# An antibody Fv against a DUF5615 domain-containing protein

The starting design was an antibody Fv, a pair of heavy and light variable domains, set against two helices and an adjoining loop of a DUF5615 domain-containing protein from Actinomycetes. All structures and changes in binding described here were computed, not measured at the bench.

Target sequence: MKLLLDEMYPSTLSAALKAAGIDATAVGALGLTARSDAEVFATAVAGDHALLTENVADFTRLAAEWIANGNHHPGLLIALSSRFSRRPSGIKPLAAAVKAVVHQQLDDRVVYLRRAV

Starting design: VH: EVQLQESGPSLVKPSQTLSLTCSVTGDSRKAGYMSWIRKFPGNKLEYMGYIDRDGELKYHPSLKSRISITRDTSKNQYYLQLNSVTTEDTATYYCASRFEAVWGAGTTVTVSS VL: DIVLTQSPATLSVTPGDSVSLSCRASQSVDFQLHWYQQKSHESPRLLIKYAKHRSSGIPSRFSGSGSGTDFTLSINSVETEDFGMYFCQQNKKGAATFGGGTKLEIK

Predicted structure:
């Protein structure tokens, strides 16, 4: 699984995921900072990246429209801000939650990440 | 890797039903989503419709009353039926995996008396 | 239906020229615009997906740009194998649709 991290995520998350063996790239590393959600989503799909974001409303709408029009995407991972902090103490729980789903078939799915034990 | 091959009659009479088969070889899991496209004389392409992994169908509105797309997953085959054909349905017909950018070789169908 | 209008209908060029092909959509397709090449007696070949991303095995002389309603396929230094038909295709909304095509031919 290749993972694209939405722009709100710190580089420490990218580093933690890479250290856990997950191929993670931030949107900033692709020059996509401040680009529209539609461009970010299309870029994730074109590169076979699942997308990690906390922006539920915009990306779940895009994913639903994508599927309704007969299109395919590699997966959308939602990390609710009520469940996961972007502060340093939240990095390990989020990386663990991503690792818990990394070997699932995520094609065309929207997955709400859960805190691991 | 997936490969697609269309088969069916090359000549169909007006008012008859055109029936085509798309056969899939290789990694059939990657061909669970199948589209049908046709190319008219004069190089115009028309997207006819698709069947998704769940068996859900979408048809081009202009064809909805005449088209049927089905599949047999045990045979790795996808089928196109086009009812009540006219000479305007003369075209080269392709099946294509929508996301893998894999197209069959195409089969030319002439509708003529 | 979203109508895709390609221009020009025909481009006559000499190998080595650089060209741009236009595709305009009747309503926004965001980035869901794809480019295909079709040579005589061949199946269509995906060149560019999602406006700007080259498909696997496509030479770097092909590039795409644009978003929304206005899209461009560029070929830097046309080679003899590049002559043929070029189609844009959208899959943003409704039934997917193709443009009418641009024929690239030798001058």
């Amino acid at each position: 699984m290749k993972l694209l991290l939405d722009e709100m995520y710190p580089s420490t998350l990218s580093a933690a995921l890479k250290a856990a063996g997950i191929d993670a790239t931030a949107v900033g590393a692709l020059g996509l900072t401040a680009r529209s959600d539609a461009e970010v989503f299309a870029t994730a799909v074109a590169g076979d990246h699942a997308l990690l974001t906390e922006n539920v409303a915009d990306f779940t709408r895009l994913a639903a429209e994508w599927i309704a029009n007969g299109n395919h995407h590699p997966g959308l991972l939602i990390a609710l801000s009520s469940r996961f902090s972007r502060r340093p103490s939240g990095i390990k729980p989020l990386a663990a939650a991503v690792k818990a789903v990394v070997h699932q078939q995520l094609d065309d799915r929207v997955v709400y990440l859960r805190r691991a034990v | 890797e997936v490969q697609l091959q269309e088969s069916g009659p090359s000549l169909v009479k007006p008012s008859q039903t055109l029936s085509l088969t798309c056969s899939v070889t290789g990694d059939s899991r990657k061909a669970g989503y199948m589209s049908w496209i046709r190319k008219f004389p004069g190089n115009k392409l028309e997207y006819m419709g698709y069947i998704d992994r769940d068996g859900e169908l979408k048809y081009h509105p202009s064809l909805k009353s005449r088209i049927s797309i089905t599949r047999d997953t045990s045979k790795n085959q996808y089928y196109l039926q086009l009812n009540s054909v006219t000479t305007e349905d003369t075209a080269t017909y392709y099946c294509a995996s929508r996301f893998e950018a894999v197209w069959g070789a195409g089969t030319t169908v002439t509708v003529s008396s | 239906d979203i109508v895709l209008t390609q221009s020009p209908a025909t481009l006559s060029v000499t190998p080595g020229d650089s060209v741009s092909l236009s595709c305009r959509a009747s309503q926004s397709v965001d980035f869901q615009l794809h480019w295909y090449q079709q040579k005589s007696h061949e199946s269509p070949r995906l060149l560019i997906k999602y406006a700007k991303h080259r498909s696997s095995g496509i030479p770097s002389r092909f590039s795409g740009s644009g978003s929304g309603t206005d899209f461009t396929l560029s070929i830097n230094s046309v080679e003899t194998e590049d002559f043929g038909m070029y189609f844009c295709q959208q899959n943003k909304k409704g039934a997917a649709t193709f443009g009418g095509g641009t024929k690239l031919e030798i001058k």

Binder residues carry the prefix H: (heavy chain) or L: (light chain), and residues without a prefix belong to the target. Numbering runs sequentially along each chain and follows no antibody scheme.

The light chain covered the helices. L:Asp30 rested on Ala38 and L:Phe31 on Glu39, which also formed a salt bridge with L:Lys52. L:Tyr50 lay across a hydrophobic patch of Val45, Ala46 and Trp66, flanked by L:Gln32 on Trp66 and L:His53 on Thr43 and Ala46. In CDR-L3, L:Asn91 hydrogen-bonded to Asn71, the backbones of L:Lys92 and L:Gly94 bonded to Asn69, and L:Lys92 paired with Glu65.

The heavy chain held the turn beyond the second helix. H:Lys58 hydrogen-bonded to the backbone of Ala68, H:Tyr33 and H:Tyr50 to that of Gly70, and H:Arg98 to Asn71, while H:Phe99 leaned against Asn71 and His72.

## The Ala38 edge and the Asn71 loop

With H:Lys30→Arg/L:Asp30→Ser, predicted affinity fell sharply from that of the starting design. H:Lys30 had made no steady contact, whereas L:Asp30 had touched Ala38. The mutant could not be placed on the target with confidence, so its contacts were unknown. An aspartate near the start of a helix can benefit from the partial positive charge there, which serine might have forfeited, but the two swaps were not separated.

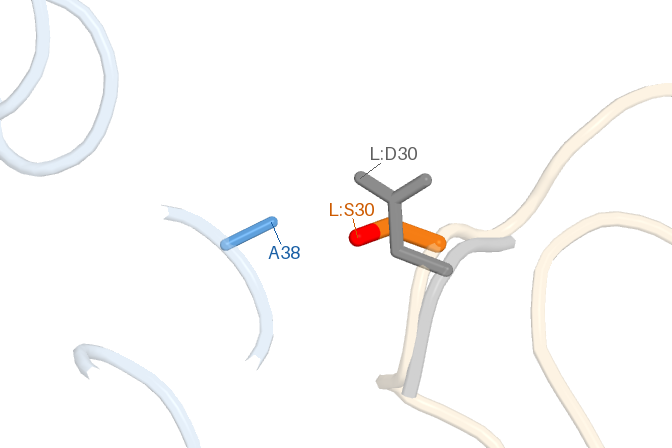
L:Asp30→Ser beside target Ala38, with the old side chain in gray, the new one in orange and the target in blue. Here and below, any dashes link polar atoms that lie close in one sampled model; the description keeps to bonds found in a majority of the models.

The mutant H:Phe99→Met/L:Phe31→Ser also made the modelled interface deteriorate greatly. H:Phe99 had covered Asn71 and His72, and L:Phe31 had lain against Glu39; without them, no reliable binding mode emerged. Methionine is hydrophobic but flexible, and serine is small and polar, so the loss of a broad, rigid ring at either site may have been responsible.

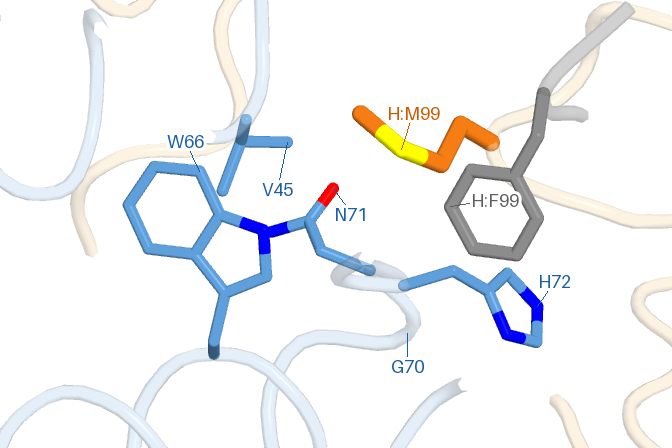
H:Phe99→Met among target Val45, Trp66, Gly70, Asn71 and His72.

With H:Ala31→Ser/L:Asn91→Ser, predicted affinity rose, and this mutant became the best design so far. Neither residue at H:31 touched the target steadily. L:Ser91 kept the hydrogen bonding to Asn71, including that from its own backbone, but no longer pressed against it as asparagine had. The shorter side chain may have satisfied the same polar partner with less crowding, although an indirect contribution from H:Ser31 could not be excluded. Both swaps were carried forward.

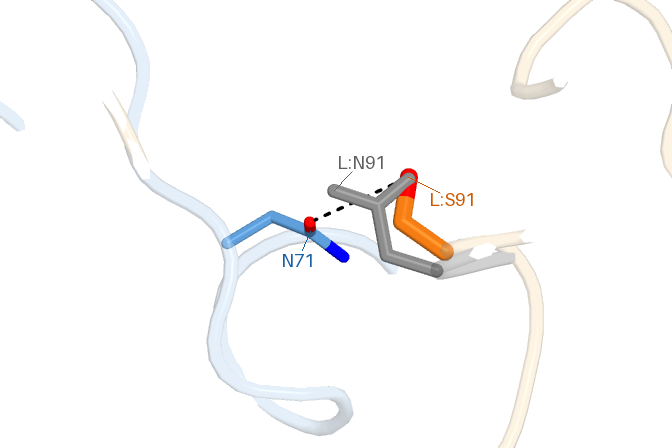
L:Asn91→Ser next to target Asn71.

## The helical face

L:Lys49→Trp/L:His53→Lys brought a large fall in predicted affinity. In the best design so far, the framework residue L:Lys49 lay against Ala46 and hydrogen-bonded to its backbone, while L:His53 covered Thr43 and Ala46. The mutant's position was too uncertain to yield contacts. Lysine suits the exposed carbonyls at the end of a helix, where a bulky tryptophan may have fitted poorly. Losing the histidine ring could also have mattered.

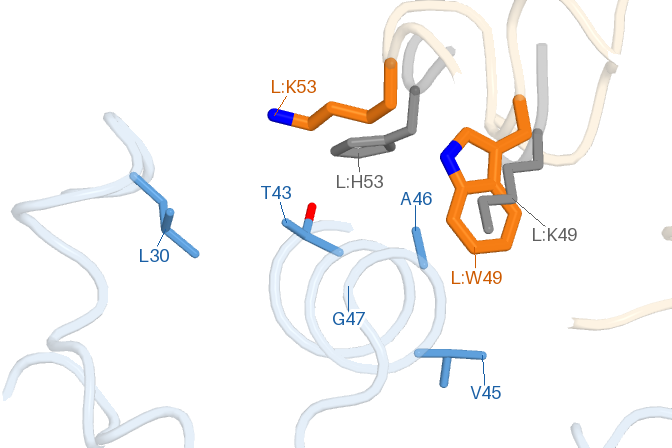
L:Lys49→Trp/L:His53→Lys with target Leu30, Thr43, Val45, Ala46 and Gly47.

The modelled interface deteriorated severely with H:Phe99→Leu/L:Tyr50→Thr. H:Phe99 had met Asn71 and His72, and L:Tyr50 had spanned Ala42, Val45, Ala46 and Trp66, bridging the helices. No dependable complex was obtained. Threonine was probably too short to cover that patch, and leucine lacked the flat face of phenylalanine, but their shares in the loss were unknown.

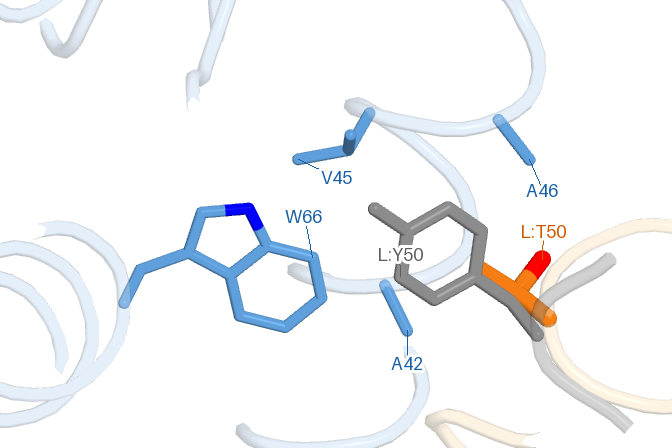
L:Tyr50→Thr over target Ala42, Val45, Ala46 and Trp66.

For L:Phe31→Met/L:Lys49→Thr, predicted affinity fell steeply. The L:Phe31 ring had rested on Ala38 and Glu39 at one end of the first helix, and L:Lys49 had held Ala46 at the other. The mutant found no well-defined seat. Threonine presumably could not reach as far as lysine, and methionine may have covered the helix less well than a ring.

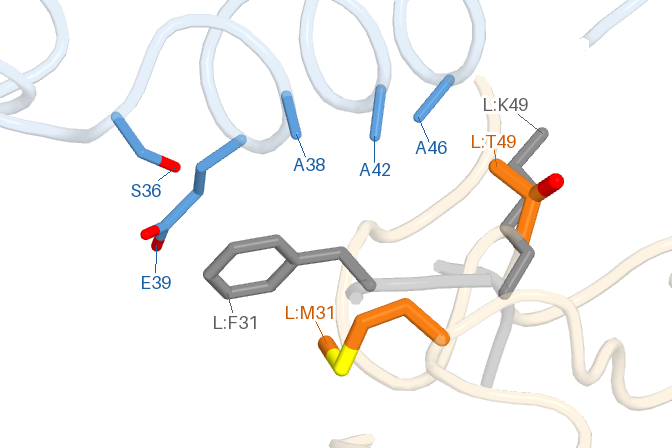
L:Phe31→Met/L:Lys49→Thr along target Ser36, Ala38, Glu39, Ala42 and Ala46.

H:Arg53→Ser/L:Gln32→Phe left the modelled interface far worse. H:Arg53 had formed a salt bridge with Asp108, and L:Gln32 had sat against Trp66. Serine could not supply the charge, and phenylalanine, though a natural partner for tryptophan, may have been too large for the space. With the mutant's orientation unresolved, both explanations remained conjecture.

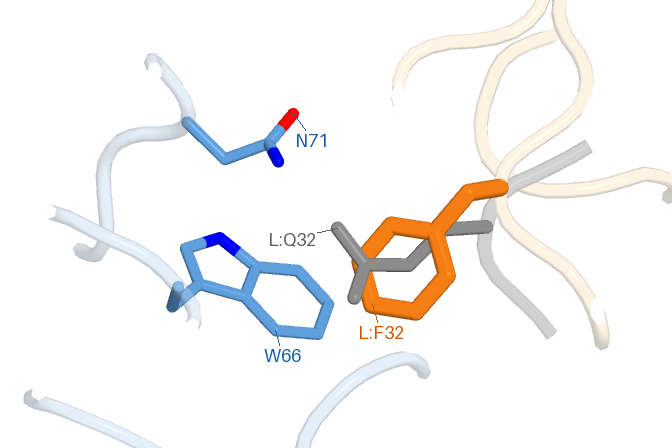
L:Gln32→Phe near target Trp66 and Asn71.

## The Asn69–His72 turn and its surroundings

Predicted affinity dropped a long way in the mutant H:Phe99→Gln/L:Lys92→Thr. Beforehand, H:Phe99 had lain on Asn71 and His72, and L:Lys92 had paired with Glu65 while its backbone bonded to Asn69. The new contacts could not be read reliably. Threonine could in principle keep a backbone bond, but not a salt bridge. Methionine, leucine and glutamine at H:99 had now all accompanied large losses, suggesting a preference for the ring, though each came with a second swap.

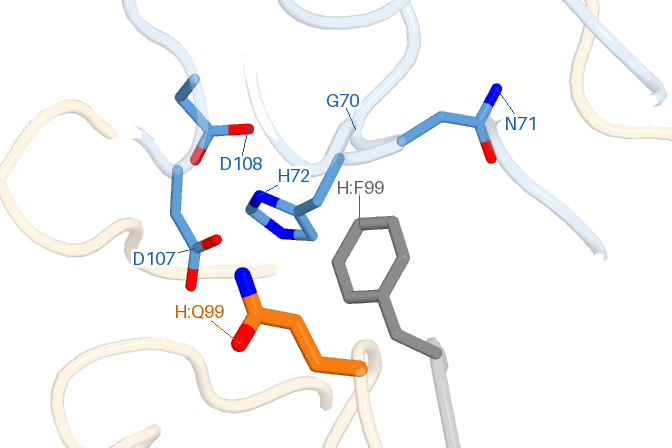
H:Phe99→Gln with target Gly70, Asn71, His72, Asp107 and Asp108.

With H:Tyr50→Ser/L:Lys49→Arg, the modelled interface deteriorated markedly. L:Arg49 reproduced lysine's hold on Ala46, backbone hydrogen bond included. H:Ser50, however, had no steady contact where tyrosine had covered Gly70 and bonded to its backbone. Elsewhere, H:Asp52 reached His72 and H:Arg98 paired with Asp107, but the L:Lys92–Glu65 salt bridge and the L:Gly94–Asn69 hydrogen bond disappeared. The missing tyrosine seemed the likelier cause, since glycine leaves its backbone exposed to a long side chain able to cover it.

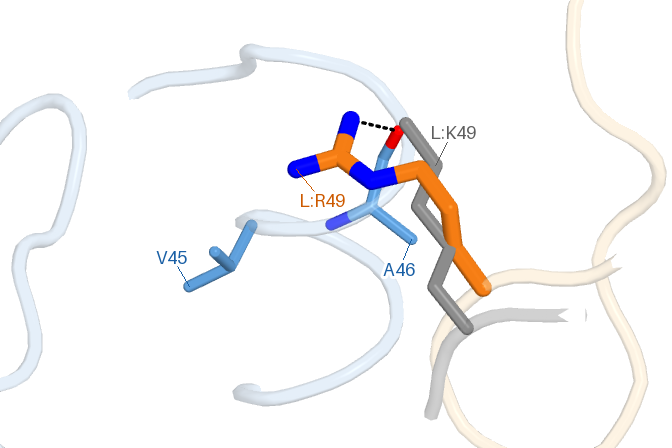
L:Lys49→Arg beside target Val45 and Ala46.

H:Arg53→Asn/H:Arg98→Thr lowered predicted affinity substantially. In the best design so far, H:Arg53 paired with Asp108 and H:Arg98 hydrogen-bonded to the backbone of Asn69. The mutant had no trustworthy placement. Both replacements were shorter and neutral, so lost reach, or lost positive charge near an acidic loop, offered a plausible reason.

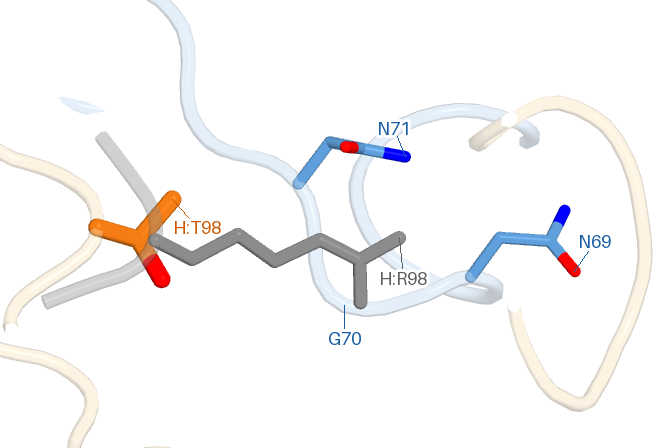
H:Arg98→Thr near target Asn69, Gly70 and Asn71, with the mutant laid onto the earlier design's pose.

The single swap L:Phe31→Leu made predicted affinity fall sharply. Phenylalanine had covered Ala38 and Glu39, and with leucine the Fv no longer docked convincingly. Here the loss belonged to one position. Hydrophobicity alone was apparently insufficient, and a flat ring probably suited this helix surface better, consistent with the earlier serine and methionine mutants.

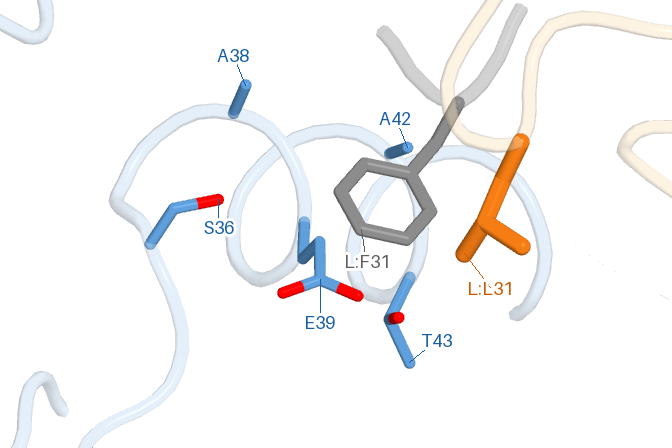
L:Phe31→Leu against target Ser36, Ala38, Glu39, Ala42 and Thr43.

The single swap L:Gly94→Ala improved the modelled interface and was kept in the best design so far. Glycine had offered Asn69 only a backbone hydrogen bond. Alanine preserved that bond and also nestled against the residue. Its methyl group probably filled unused space, and it may also have steadied CDR-L3, because alanine permits fewer backbone conformations than glycine.

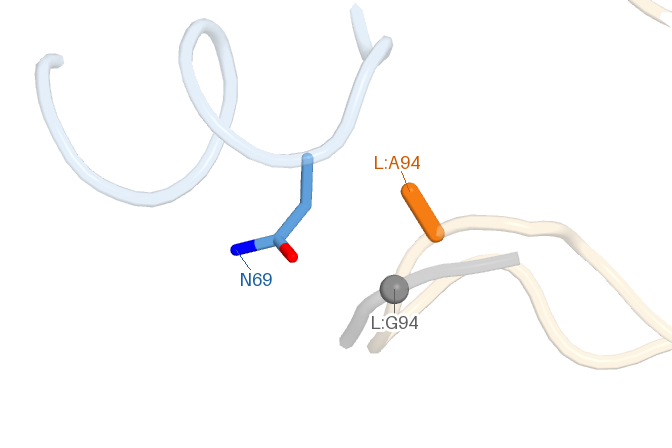
L:Gly94→Ala beside target Asn69.

On this new background, H:Tyr33→Thr/L:Gln32→Phe caused a large fall in predicted affinity. H:Tyr33 by now rested on His72, and L:Gln32 still met Trp66. The mutant's arrangement on the target was indeterminate. Threonine may have fallen short of His72. Phenylalanine at L:32 had again appeared in a much poorer design, which cast suspicion on it without isolating its effect.

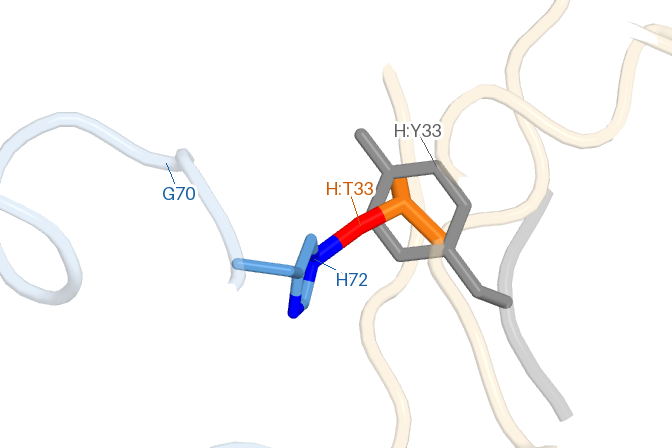
H:Tyr33→Thr with target Gly70 and His72.

## The hydrophobic patch, the acidic loop and the turn between them

With L:Tyr50→Val, the modelled interface deteriorated, plainly but not drastically. Tyrosine had reached Val45, Ala46 and Trp66, whereas valine touched Ala42 and Ala46, both on the first helix. L:His53 also lost Thr43, and L:Ala94 lost its backbone bond to Asn69. The large ring therefore seemed to link the helices and help seat the rest of the light chain, a reading that also fitted the threonine mutant.

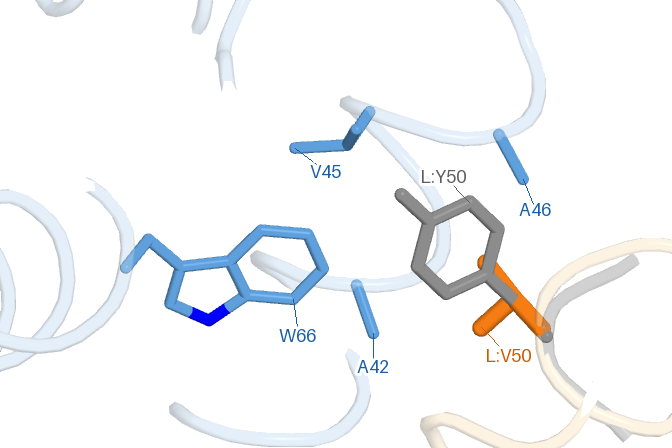
L:Tyr50→Val over target Ala42, Val45, Ala46 and Trp66.

H:Lys30→Arg alone left predicted affinity essentially unchanged and was not carried forward. The lysine at this stage formed a salt bridge with Asp107. Arginine kept it, lay against that residue and added a bridge to Asp48. The extra contacts brought no evident gain, perhaps because exposed charges are already well satisfied by water. This result pointed to L:Asp30→Ser as the harmful swap in the first mutant, although the background had since changed.

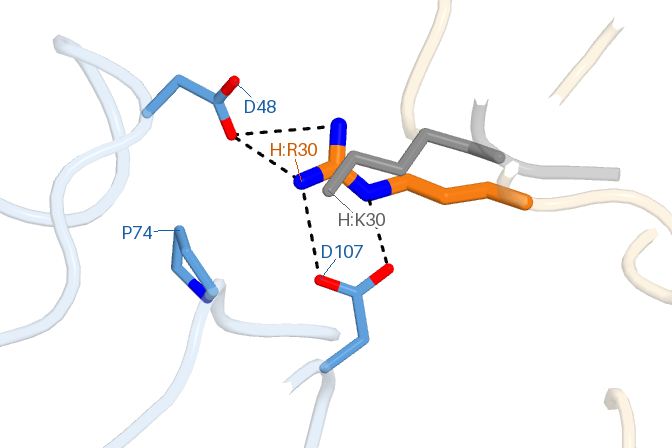
H:Lys30→Arg near target Asp48, Pro74 and Asp107.

H:Tyr50→Thr/H:Arg53→Glu sent predicted affinity far down. Like serine before it, H:Thr50 lost the hold on Gly70 and found no steady substitute. H:Arg53 had only grazed Asp107 and Asp108, and H:Glu53 hydrogen-bonded to His72 instead. That bond apparently could not offset uncovering Gly70, bringing a negative charge near the aspartates, or both.

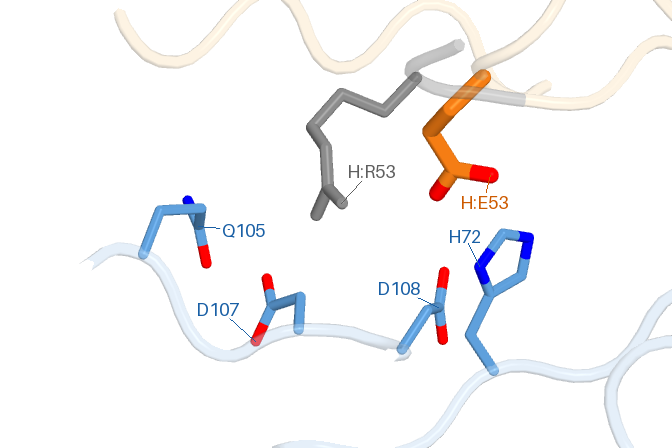
H:Arg53→Glu among target His72, Gln105, Asp107 and Asp108.

The modelled interface deteriorated greatly with H:Arg53→Ile/L:Lys92→Gly. H:Arg53 had been in only glancing contact with Asp107 and Asp108, as had L:Lys92 with Glu65 and Asn69, yet the mutant gave no credible complex. Such slight contacts did not explain so large a loss. Longer-range attraction to the acidic residues may have mattered, or glycine may have loosened CDR-L3.

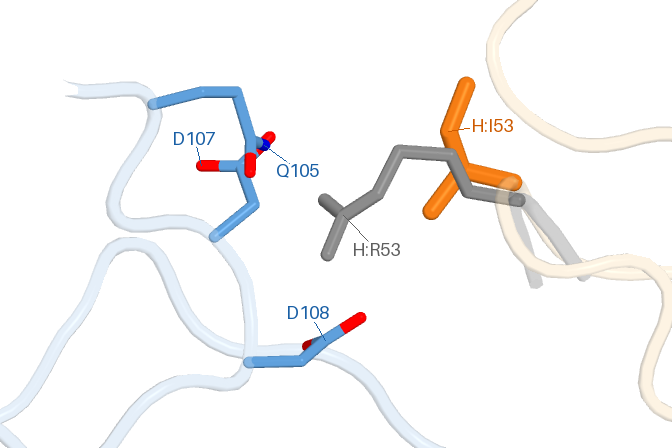
H:Arg53→Ile near target Gln105, Asp107 and Asp108, with the mutant superimposed on the earlier design's pose.

With H:Asp52→Asn/L:Ala94→Phe, predicted affinity rose, and both swaps were kept. L:Phe94, like alanine, lay against Asn69 and bonded to it through the backbone. Neither residue at H:52 touched the target steadily, but neighbouring H:Arg53 gained a salt bridge with Asp107, while H:Tyr50 lost its hydrogen bond to Gly70. Removing an adjacent negative charge may have freed the arginine, and the larger ring may have covered Asn69 better. Neither swap could be credited alone.

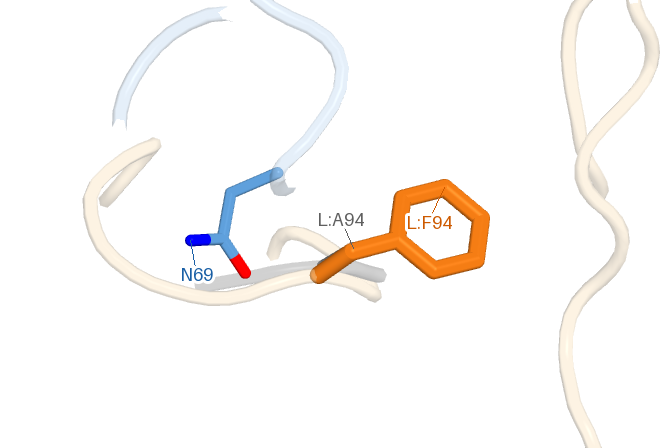
L:Ala94→Phe beside target Asn69.

## The whole interface

That mutant was the best design overall, differing from the start by H:Ala31→Ser/H:Asp52→Asn/L:Asn91→Ser/L:Gly94→Phe. Its interface was modelled with confidence, and its predicted affinity stood far above that of the starting design.

Final design: VH: EVQLQESGPSLVKPSQTLSLTCSVTGDSRKSGYMSWIRKFPGNKLEYMGYINRDGELKYHPSLKSRISITRDTSKNQYYLQLNSVTTEDTATYYCASRFEAVWGAGTTVTVSS VL: DIVLTQSPATLSVTPGDSVSLSCRASQSVDFQLHWYQQKSHESPRLLIKYAKHRSSGIPSRFSGSGSGTDFTLSINSVETEDFGMYFCQQSKKFAATFGGGTKLEIK

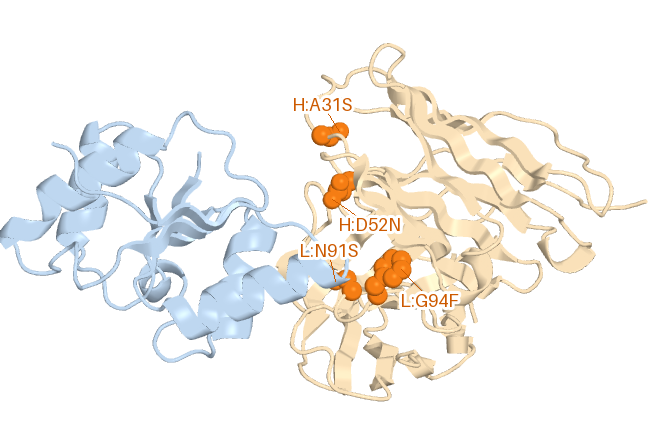
The whole final complex, with the target in pale blue, the binder in pale orange and the side chains that differ from the start as orange spheres.

On the helices, the predictions favored aromatic side chains: phenylalanine at L:31 against Glu39, and tyrosine at L:50 across Ala42, Val45, Ala46 and Trp66. Single swaps supported both. Less direct evidence favored glutamine at L:32, which ended up hydrogen-bonded to Trp66, histidine at L:53, and a long hydrogen-bond donor at L:49 for the backbone of Ala46.

At the turn, they favored a small polar residue at L:91 for Asn71, and a nonpolar side chain in place of glycine at L:94, with its backbone bond to Asn69 intact. Paired swaps also suggested keeping rings at H:50 over Gly70 and at H:99 against His72. At H:50, coverage seemed to matter more than the hydrogen bond, which the final design lacked.

Around the rim, the predictions favored keeping positive charge at H:53, facing Asp107, and possibly at L:92, whereas an extra salt bridge from H:30 added no evident benefit. The changes to avoid were trading interface rings for smaller or more flexible side chains and, more tentatively, adding bulky rings at L:32 or L:49, replacing L:Asp30, or removing positive charge opposite the target's acidic residues.